# Designing a minibinder for the helical face of ZapA

A tyrosine stands out from the first helix of the bacterial cell division protein ZapA, offering both an aromatic ring and a hydroxyl to a partner. Around it lie aliphatic patches and several charged side chains, and this surface is the site for a 74-residue helical minibinder. All structures and effects described here come from modelling, and none has been checked at the bench.

Target sequence: MSNTSLGAELQQLSYSLEILIIKEPDIDRKEQLREKLQKVLNIIRELVDANVLAATQEYTKARESVEQVNAKILVAIQDLAKVAETINNVSKALDILEKLLKAAKP

Starting binder: SLDETIKIAKDFVKQAEKYDTESAKLLINFLEEIIKLAENNPDYFKSPEGARDLSEIIALSIERVKLAAKNPPF

Here is the predicted structure of the unmutated complex.
């Protein structure tokens, strides 16, 4: 079990998405990756302002979801056939992050 | 130009050495890896698509470092 924070996992995701954007030759997938990166960066900014409680199930679920995406992105960086699947996994993690953000805001 | 973009990123890394948080250090390490990638792949990053990628990524990286330096971790 990782001791990394949600914040650290999200920053890793941002970096991994940037690497994938650079490597992705398909223009449509490249633009999809850019869109996901922007959503991740917006989530980071909003979570900085939110009252996030690390002991909650929402926080734990979000951190674990991002950890799983980070592990899969490492595979996609080495095998670009996995990029479309990775984009879907990022989308699912973003849904969970939005739920965390809603729970953290009054 | 590529050289100017890399210089901007390297100058920021030097400025950012003053940031002592674990989060800022992580992000500075990421930015250093981007700089190495640009230096090792100049033909791509001189192309229009590569130049766009690099310019956007460096700008976003600088903003992430500043955000992490000014805020508690989560």
């Amino acid at each position: 079990m990782s001791n990394t924070s949600l914040g650290a996992e999200l920053q890793q995701l941002s970096y991994s998405l940037e690497i994938l954007i650079i490597k992705e030759p398909d223009i449509d997938r490249k633009e999809q990756l850019r869109e996901k990166l922007q959503k991740v960066l917006n989530i980071i900014r909003e979570l900085v302002d939110a009252n996030v409680l690390a002991a909650t199930q929402e926080y734990t679920k979000a951190r674990e979801s991002v950890e799983q995406v980070n592990a899969k992105i490492l595979v996609a960086i080495q095998d670009l056939a996995k990029v479309a699947e990775t984009i879907n996994n990022v989308s699912k993690a973003l849904d969970i992050l939005e739920k965390l953000l809603k729970a953290a805001k009054p | 130009s590529l050289d100017e973009t890399i210089k901007i990123a390297k100058d920021f890394v030097k400025q950012a050495e003053k940031y002592d948080t674990e989060s800022a250090k992580l992000l500075i390490n990421f930015l250093e890896e981007i700089i190495k990638l640009a230096e090792n792949n100049p033909d791509y990053f001189k192309s229009p698509e590569g130049a766009r990628d690099l310019s956007e990524i460096i700008a976003l990286s600088i903003e992430r470092v500043k955000l992490a330096a000014k805020n508690p971790p989560f």

Mutations are always in the binder. Each design is compared with the parent sequence, meaning the best one up to that point.

## Helices 2 and 4 along the ZapA surface

The first design is E49L/R52K/D53P/I57P. In the parent, Glu49 lies against ZapA's Lys30, Arg52 pairs with its Glu31, Asp53 pairs with its Lys30 and Arg34, and Ile57 rests on its Glu18 and Ile22. Computed binding goes down sharply. The binder shifts and those salt bridges disappear. Two prolines probably also distort helix 4, since proline cannot donate a backbone hydrogen bond.

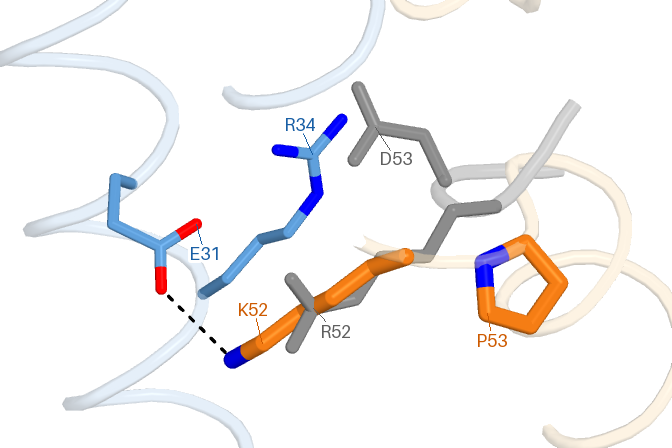
D53P and R52K near ZapA's Glu31 and Arg34, with the old binder laid onto the new pose; old side chains are gray, new ones orange and target residues blue. Throughout, dashed lines are the polar contacts of just the one model drawn; the description keeps to bonds found in a majority of the models.

Next comes Y19F/F30H/S61N/L67F. Tyr19 has no lasting contact, Phe30 covers ZapA's Gln11, Gln12 and Tyr15, Ser61 grazes its Glu18, and Leu67 meets its Arg45 and Val48. The set is predicted to be very harmful. Asn61 gains a hydrogen bond to the target's Glu18, but His30 keeps only Tyr15 and Phe67 only Val48. One new polar contact may not repay the lost packing.

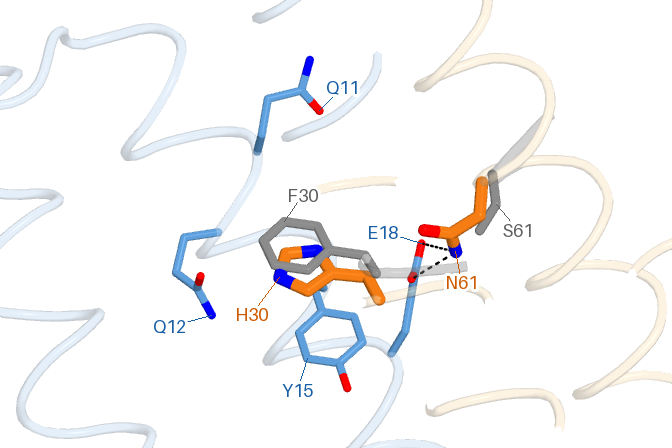
F30H and S61N with ZapA's Gln11, Gln12, Tyr15 and Glu18.

In L26K/L27F/E56V/R64N, Leu26 starts out brushing ZapA's Ala8, Leu27 touches its Gln11, and Glu56 pairs with its Arg34. Arg64 lies across the target's Ser14 and Leu41 and pairs with its Glu18. These mutations are predicted to diminish binding greatly. In a shifted pose, Phe27 reaches ZapA's Ile44 and Val48, but neutral Val56 and Asn64 cannot form the old salt bridges, a likely cost.

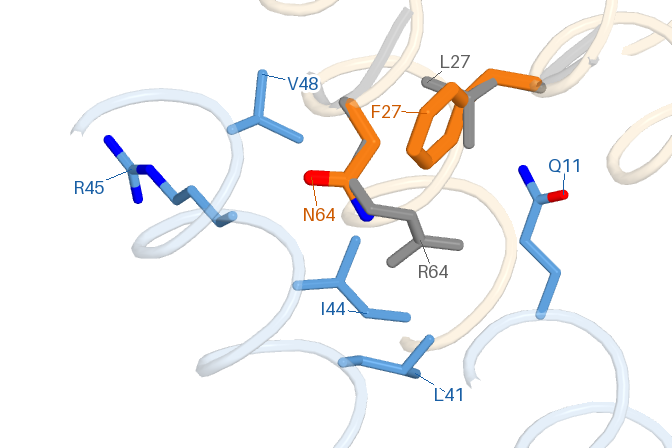
R64N and L27F near ZapA's Gln11, Leu41, Ile44, Arg45 and Val48, with the old binder laid onto the new pose.

D53M/L60Y/S61Y/L67W alters four positions on helix 4: Asp53 with its salt bridges, Leu60 on ZapA's Leu41, Ser61 beside its Glu18, and Leu67 on its Arg45 and Val48. The combination is predicted to destabilize the complex severely, and the binder cannot be placed reliably. Three added aromatic side chains may be too much bulk for this face.

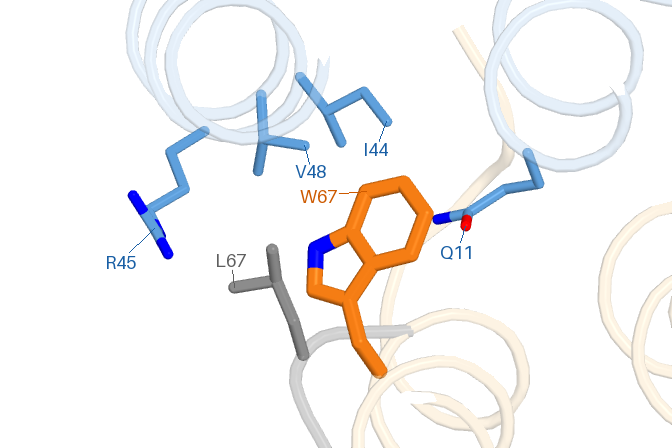
L67W with ZapA's Gln11, Ile44, Arg45 and Val48.

## Helix 2 beside ZapA's Gln11 and Tyr15

S23R/E63A changes two residues that have no steady contact with the target. Computed binding goes up, and this becomes the parent sequence. Arg23 stretches over ZapA's Gly7, Ala8 and Gln11, hydrogen bonding to the last. The binder also shifts, bringing Leu27 onto the target's Tyr15 and Phe30 onto its Glu18. Ala63 makes no contact, though it removes a charge and suits a helix, so either mutation could be responsible.

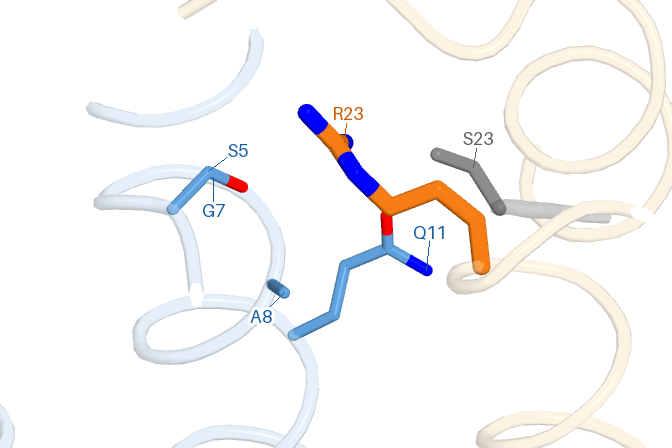
S23R with ZapA's Ser5, Gly7, Ala8 and Gln11.

From there, F30H/P72L replaces Phe30, now against ZapA's Tyr15, Glu18 and Ile19, and Pro72, which skims its Val48. The pair is predicted to diminish binding a great deal. His30 holds only the target's Tyr15, and nearby Glu22 and Leu26 leave its Ala8. Leu72 adds no contact and may loosen the C-terminal loop that proline stiffens.

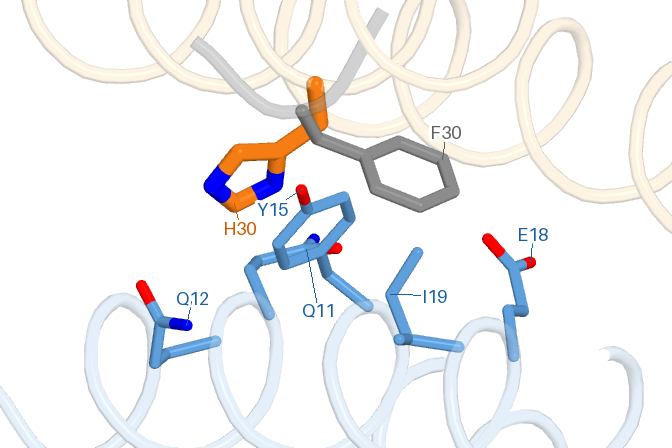
F30H with ZapA's Gln11, Gln12, Tyr15, Glu18 and Ile19.

The following design is E22L/R23S/F30H/N40E. Glu22 touches ZapA's Ala8, Arg23 spans its Gly7, Ala8 and Gln11, Phe30 sits as before, and Asn40 is out of contact. This set is predicted to stabilize the complex, and all four mutations are carried forward along with Ala63. His30 now lies against the target's Tyr15 and Ile19 and hydrogen bonds to its Glu18, while the restored Ser23 keeps a hydrogen bond to its Gln11.

Leu22 makes only light contact and Glu40 none. Histidine plausibly fits because it offers a ring and a hydrogen bond donor together. Yet both earlier designs containing it lacked that bond and fared badly, so its value seems to depend on the surrounding sequence.

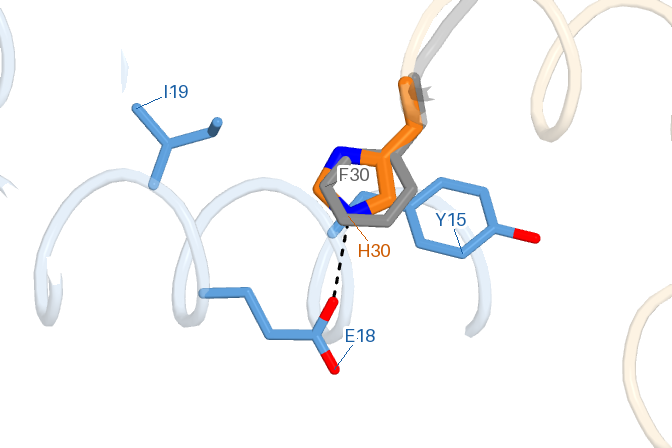
F30H with ZapA's Tyr15, Glu18 and Ile19.

S23L/H30Y/R52W/R64D involves the hydrogen bonds of Ser23 and His30, and the salt bridge from Arg52 to ZapA's Glu31. Arg64 by now hydrogen bonds to the target's Ser14, leans on its Tyr15 and pairs with its Glu18. The result is predicted to be harmful. Leu23 and Trp52 lose touch with ZapA, and Tyr30 packs without the hydrogen bond. Asp64 bonds to the target's Gln11 and Tyr15, but Glu18 has lost two polar partners, which probably matters.

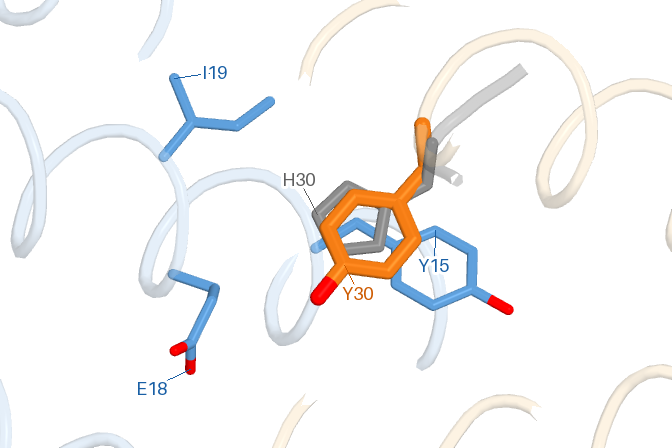
H30Y with ZapA's Tyr15, Glu18 and Ile19.

With L26M/H30V, the residues replaced are Leu26, on ZapA's Ala8 and Tyr15, and His30, on its Tyr15, Glu18 and Ile19. Computed binding drops steeply, and no dependable arrangement emerges. Valine has neither a ring nor a polar group and is less suited to helices, although a contribution from Met26 cannot be excluded.

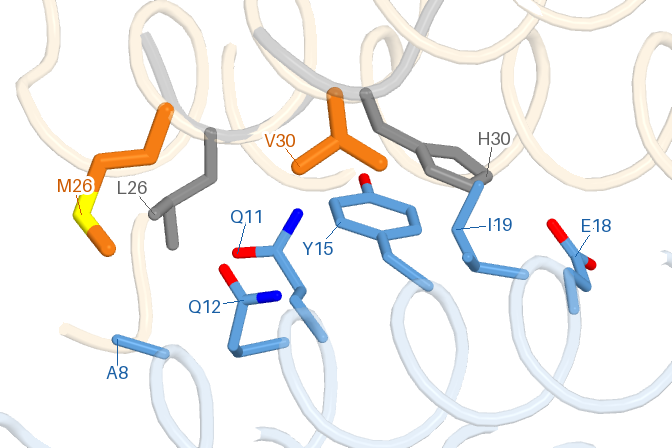
H30V and L26M laid onto the earlier design's pose, near ZapA's Ala8, Gln11, Gln12, Tyr15, Glu18 and Ile19.

## Across the three contacting helices

H30I/Y44I/D53Y/P72Q spans the interface. Besides His30, it replaces Tyr44, hydrogen bonded to ZapA's Lys30; Asp53, touching its Ile22 and paired with its Arg34; and Pro72, against its Gly7 and Gln11. The design is predicted to be highly destabilizing, with the binder's position left uncertain. It removes three polar partners for charged target residues at once, which could explain the loss.

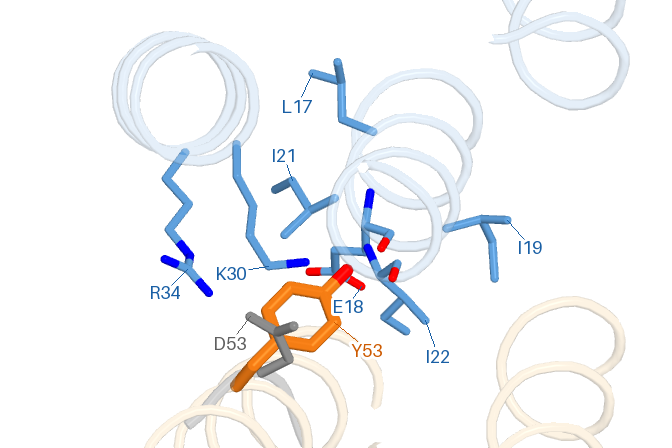
D53Y laid onto the earlier design's pose, near ZapA's Glu18, Ile21, Ile22, Lys30 and Arg34.

Y44L/I57V changes Tyr44 at ZapA's Lys30 and Ile57 at its Glu18. Computed binding falls a long way. Leu44 has no hydroxyl and leaves the interface, while Val57 touches the target's Glu18 and Ile22. Far from both, Ser23 loses its hydrogen bond and Leu26 its packing, suggesting that these residues help seat the whole binder.

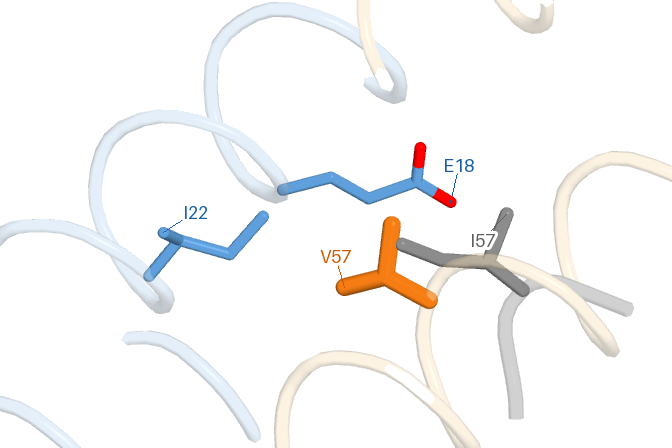
I57V with ZapA's Glu18 and Ile22.

In L27V/E49L/I57L/R64S, the outgoing residues are Leu27 on ZapA's Tyr15, Glu49 paired with its Arg34 but close to its like-charged Glu31, Ile57 on its Glu18, and Arg64 at its Ser14, Tyr15 and Glu18. Together these are predicted to be very harmful. Val27 keeps its contact, Leu57 adds the target's Ile21 and Ile22, and Ser64 hydrogen bonds to its Tyr15. However, the salt bridges from binder positions 49, 52 and 64 all vanish, apparently outweighing the extra packing.

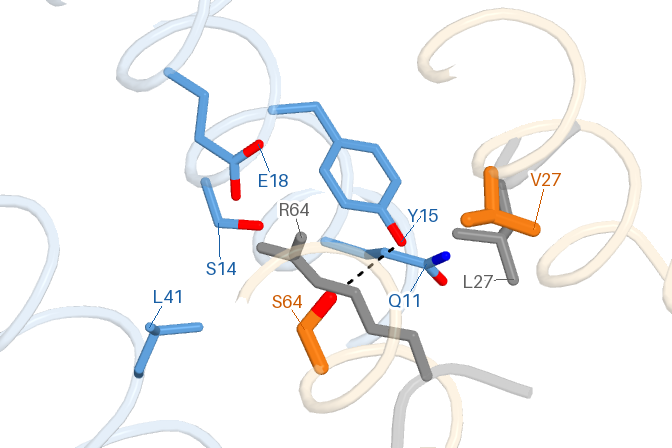
R64S and L27V with ZapA's Gln11, Ser14, Tyr15, Glu18 and Leu41.

L22F/L27Y puts aromatics in place of Leu22, which brushes ZapA's Ala8, and Leu27, which rests on its Tyr15. This is predicted to diminish binding drastically, and the model finds no trustworthy placement. The larger rings may crowd the space between the two helices.

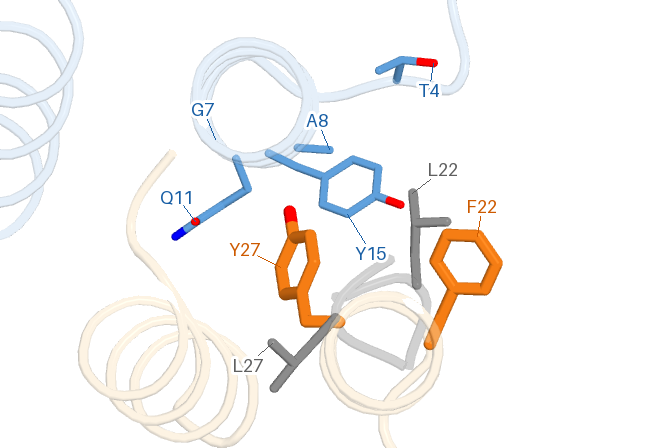
L27Y and L22F with ZapA's Thr4, Gly7, Ala8, Gln11 and Tyr15.

For L26D/Y44K, the starting contacts are Leu26 with ZapA's Ala8 and Tyr15, and Tyr44 with its Lys30. Computed binding goes down. Asp26 only grazes the target's Tyr15, as might be expected of a short, charged side chain on a nonpolar patch. Lys44 lies against ZapA's Ile22 and hydrogen bonds to its backbone, perhaps offering partial compensation.

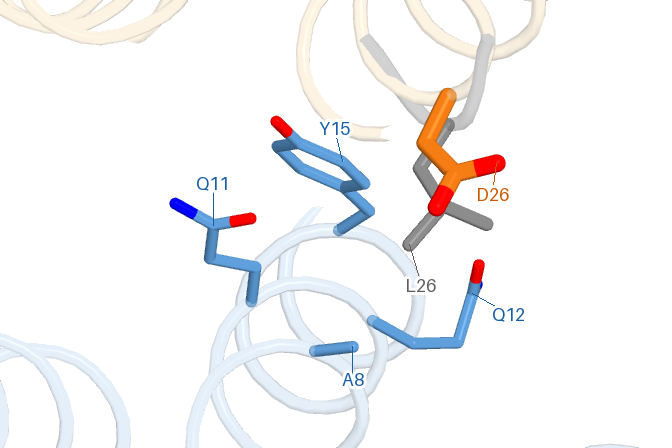
L26D with ZapA's Ala8, Gln11, Gln12 and Tyr15.

## Helix 4 and the C-terminal loop

I57R/F74W replaces Ile57, on ZapA's Glu18, and the terminal Phe74. That phenylalanine nestles among the target's Leu6, Gly7, Leu10, Ile44, Leu47, Val48 and Val52, with a backbone hydrogen bond to Gly7. The pair is predicted to destabilize the complex greatly, leaving its geometry unresolved. Tryptophan may overfill the pocket, or arginine may be hard to accommodate between the helices.

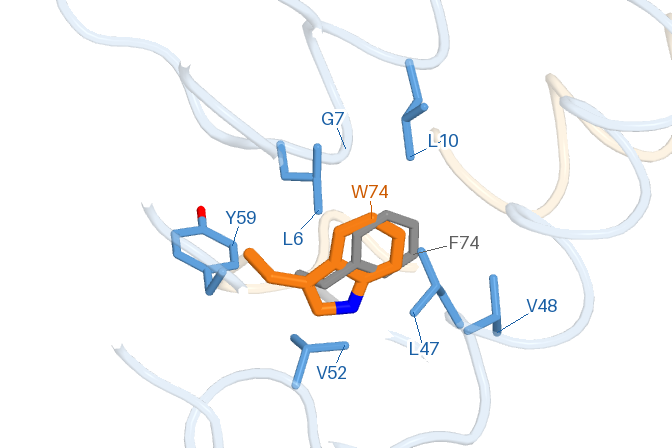
F74W with ZapA's Leu6, Gly7, Leu10, Leu47, Val48, Val52 and Tyr59.

L22F/R64Q revisits Leu22, near ZapA's Ala8, and Arg64, at its Ser14, Tyr15 and Glu18. Here computed binding goes far down. Phe22 makes no more contact than leucine does. Gln64 touches only the target's Leu41, and binder Leu26 and Leu27 both come off its Tyr15. Arginine's charge and reach may be holding this region in register.

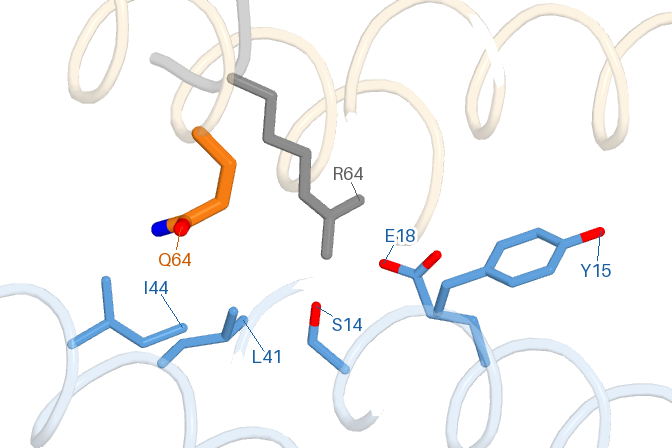
R64Q with ZapA's Ser14, Tyr15, Glu18, Leu41 and Ile44.

D53W/R64K changes Asp53, at ZapA's Ile22 and Arg34, together with Arg64, the partner of its Glu18. The effect is predicted to be severely harmful, and no binding mode is convincing. Lysine keeps the charge but lacks arginine's flat, multiply bonding tip, while tryptophan trades a salt bridge for bulk. Either could account for the result.

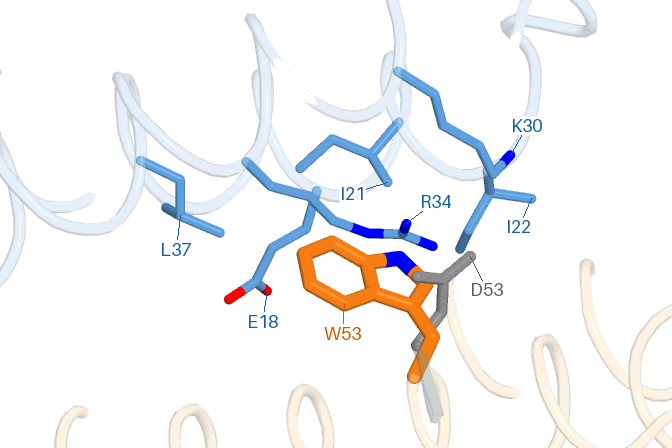
D53W laid onto the earlier design's pose, near ZapA's Glu18, Ile21, Ile22, Lys30, Arg34 and Leu37.

In E33S/D53N/L67F/F74H, Glu33 begins against ZapA's Ile19, Asp53 at its Ile22 and Arg34, Leu67 lightly touching its Gln11, Ile44 and Val48, and Phe74 in the pocket. These mutations are predicted to diminish binding heavily, again without a reliable structure. Neutralizing Asp53 and putting polar histidine among aliphatic side chains are both plausible causes.

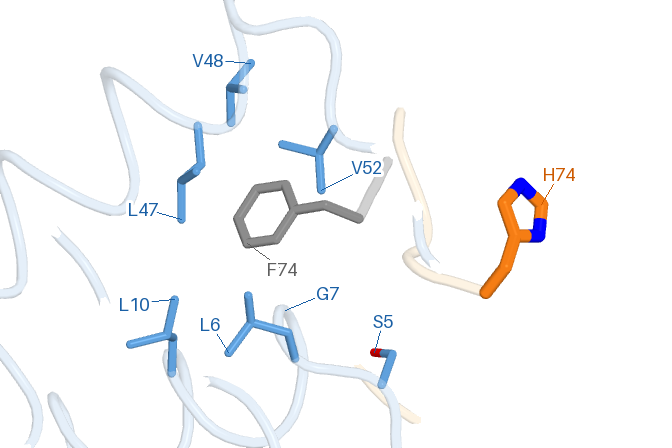
F74H laid onto the earlier design's pose, near ZapA's Ser5, Leu6, Gly7, Leu10, Leu47, Val48 and Val52.

E49I/L60R replaces Glu49, between ZapA's Arg34 and Glu31, and Leu60, on its Leu41. The pair is predicted to be harmless, with computed binding about level, and the parent sequence is retained. Ile49 leans on the target's Lys30, shedding both an attraction and a repulsion. Arg60 lies along ZapA's Leu37 and Leu41 and pairs with its Glu18, so its long side chain seems able to stand in for leucine. Opposing effects could also be cancelling.

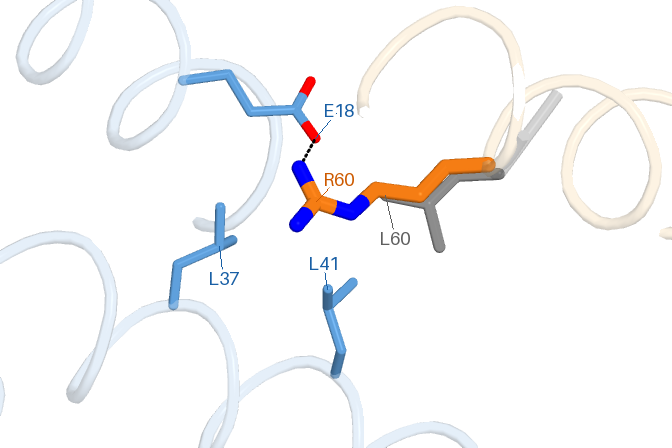
L60R with ZapA's Glu18, Leu37 and Leu41.

## What the predictions favor

The best design comes from S23R/E63A followed by E22L/R23S/F30H/N40E, a net change of E22L/F30H/N40E/E63A. Its modelled interface is confident, and its computed binding is far above that of the starting binder.

Final binder: SLDETIKIAKDFVKQAEKYDTLSAKLLINHLEEIIKLAEENPDYFKSPEGARDLSEIIALSIARVKLAAKNPPF

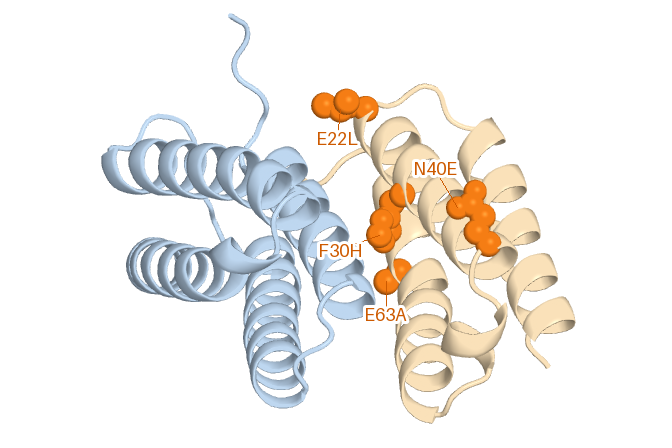
The final complex, with ZapA pale blue, the binder pale orange and side chains that differ from the start shown as orange spheres.

Every design combines mutations, so preferences at single positions are inferences. Around ZapA's Tyr15, the predictions favor leucines at binder positions 26 and 27 and a ring at 30, with histidine working when it can hydrogen bond to the target's Glu18. They also favor Arg64, which engages ZapA's Ser14, Tyr15 and Glu18 together. Every design replacing it fares worse, even the one with lysine.

At one end of the site, the favored binder puts Phe74 in the aliphatic pocket, with Pro72 just before it and Ser23 bonding to ZapA's Gln11. At the other, it offers Tyr44 to the target's Lys30, Arg52 to its Glu31 and Asp53 to its Arg34. Between them, binder Ile34, Leu37, Phe45 and Ile57 provide nonpolar packing around ZapA's Glu18, Ile19 and Ile22. Binder positions 49 and 60 tolerate isoleucine and arginine, at least as a pair.

The predictions argue against prolines within helix 4, aromatics at binder positions 22, 27 and 67, aliphatic residues at 30, and a larger or more polar ring at 74. They also disfavor giving up the salt bridges of Asp53 and Arg64 in exchange for more packing.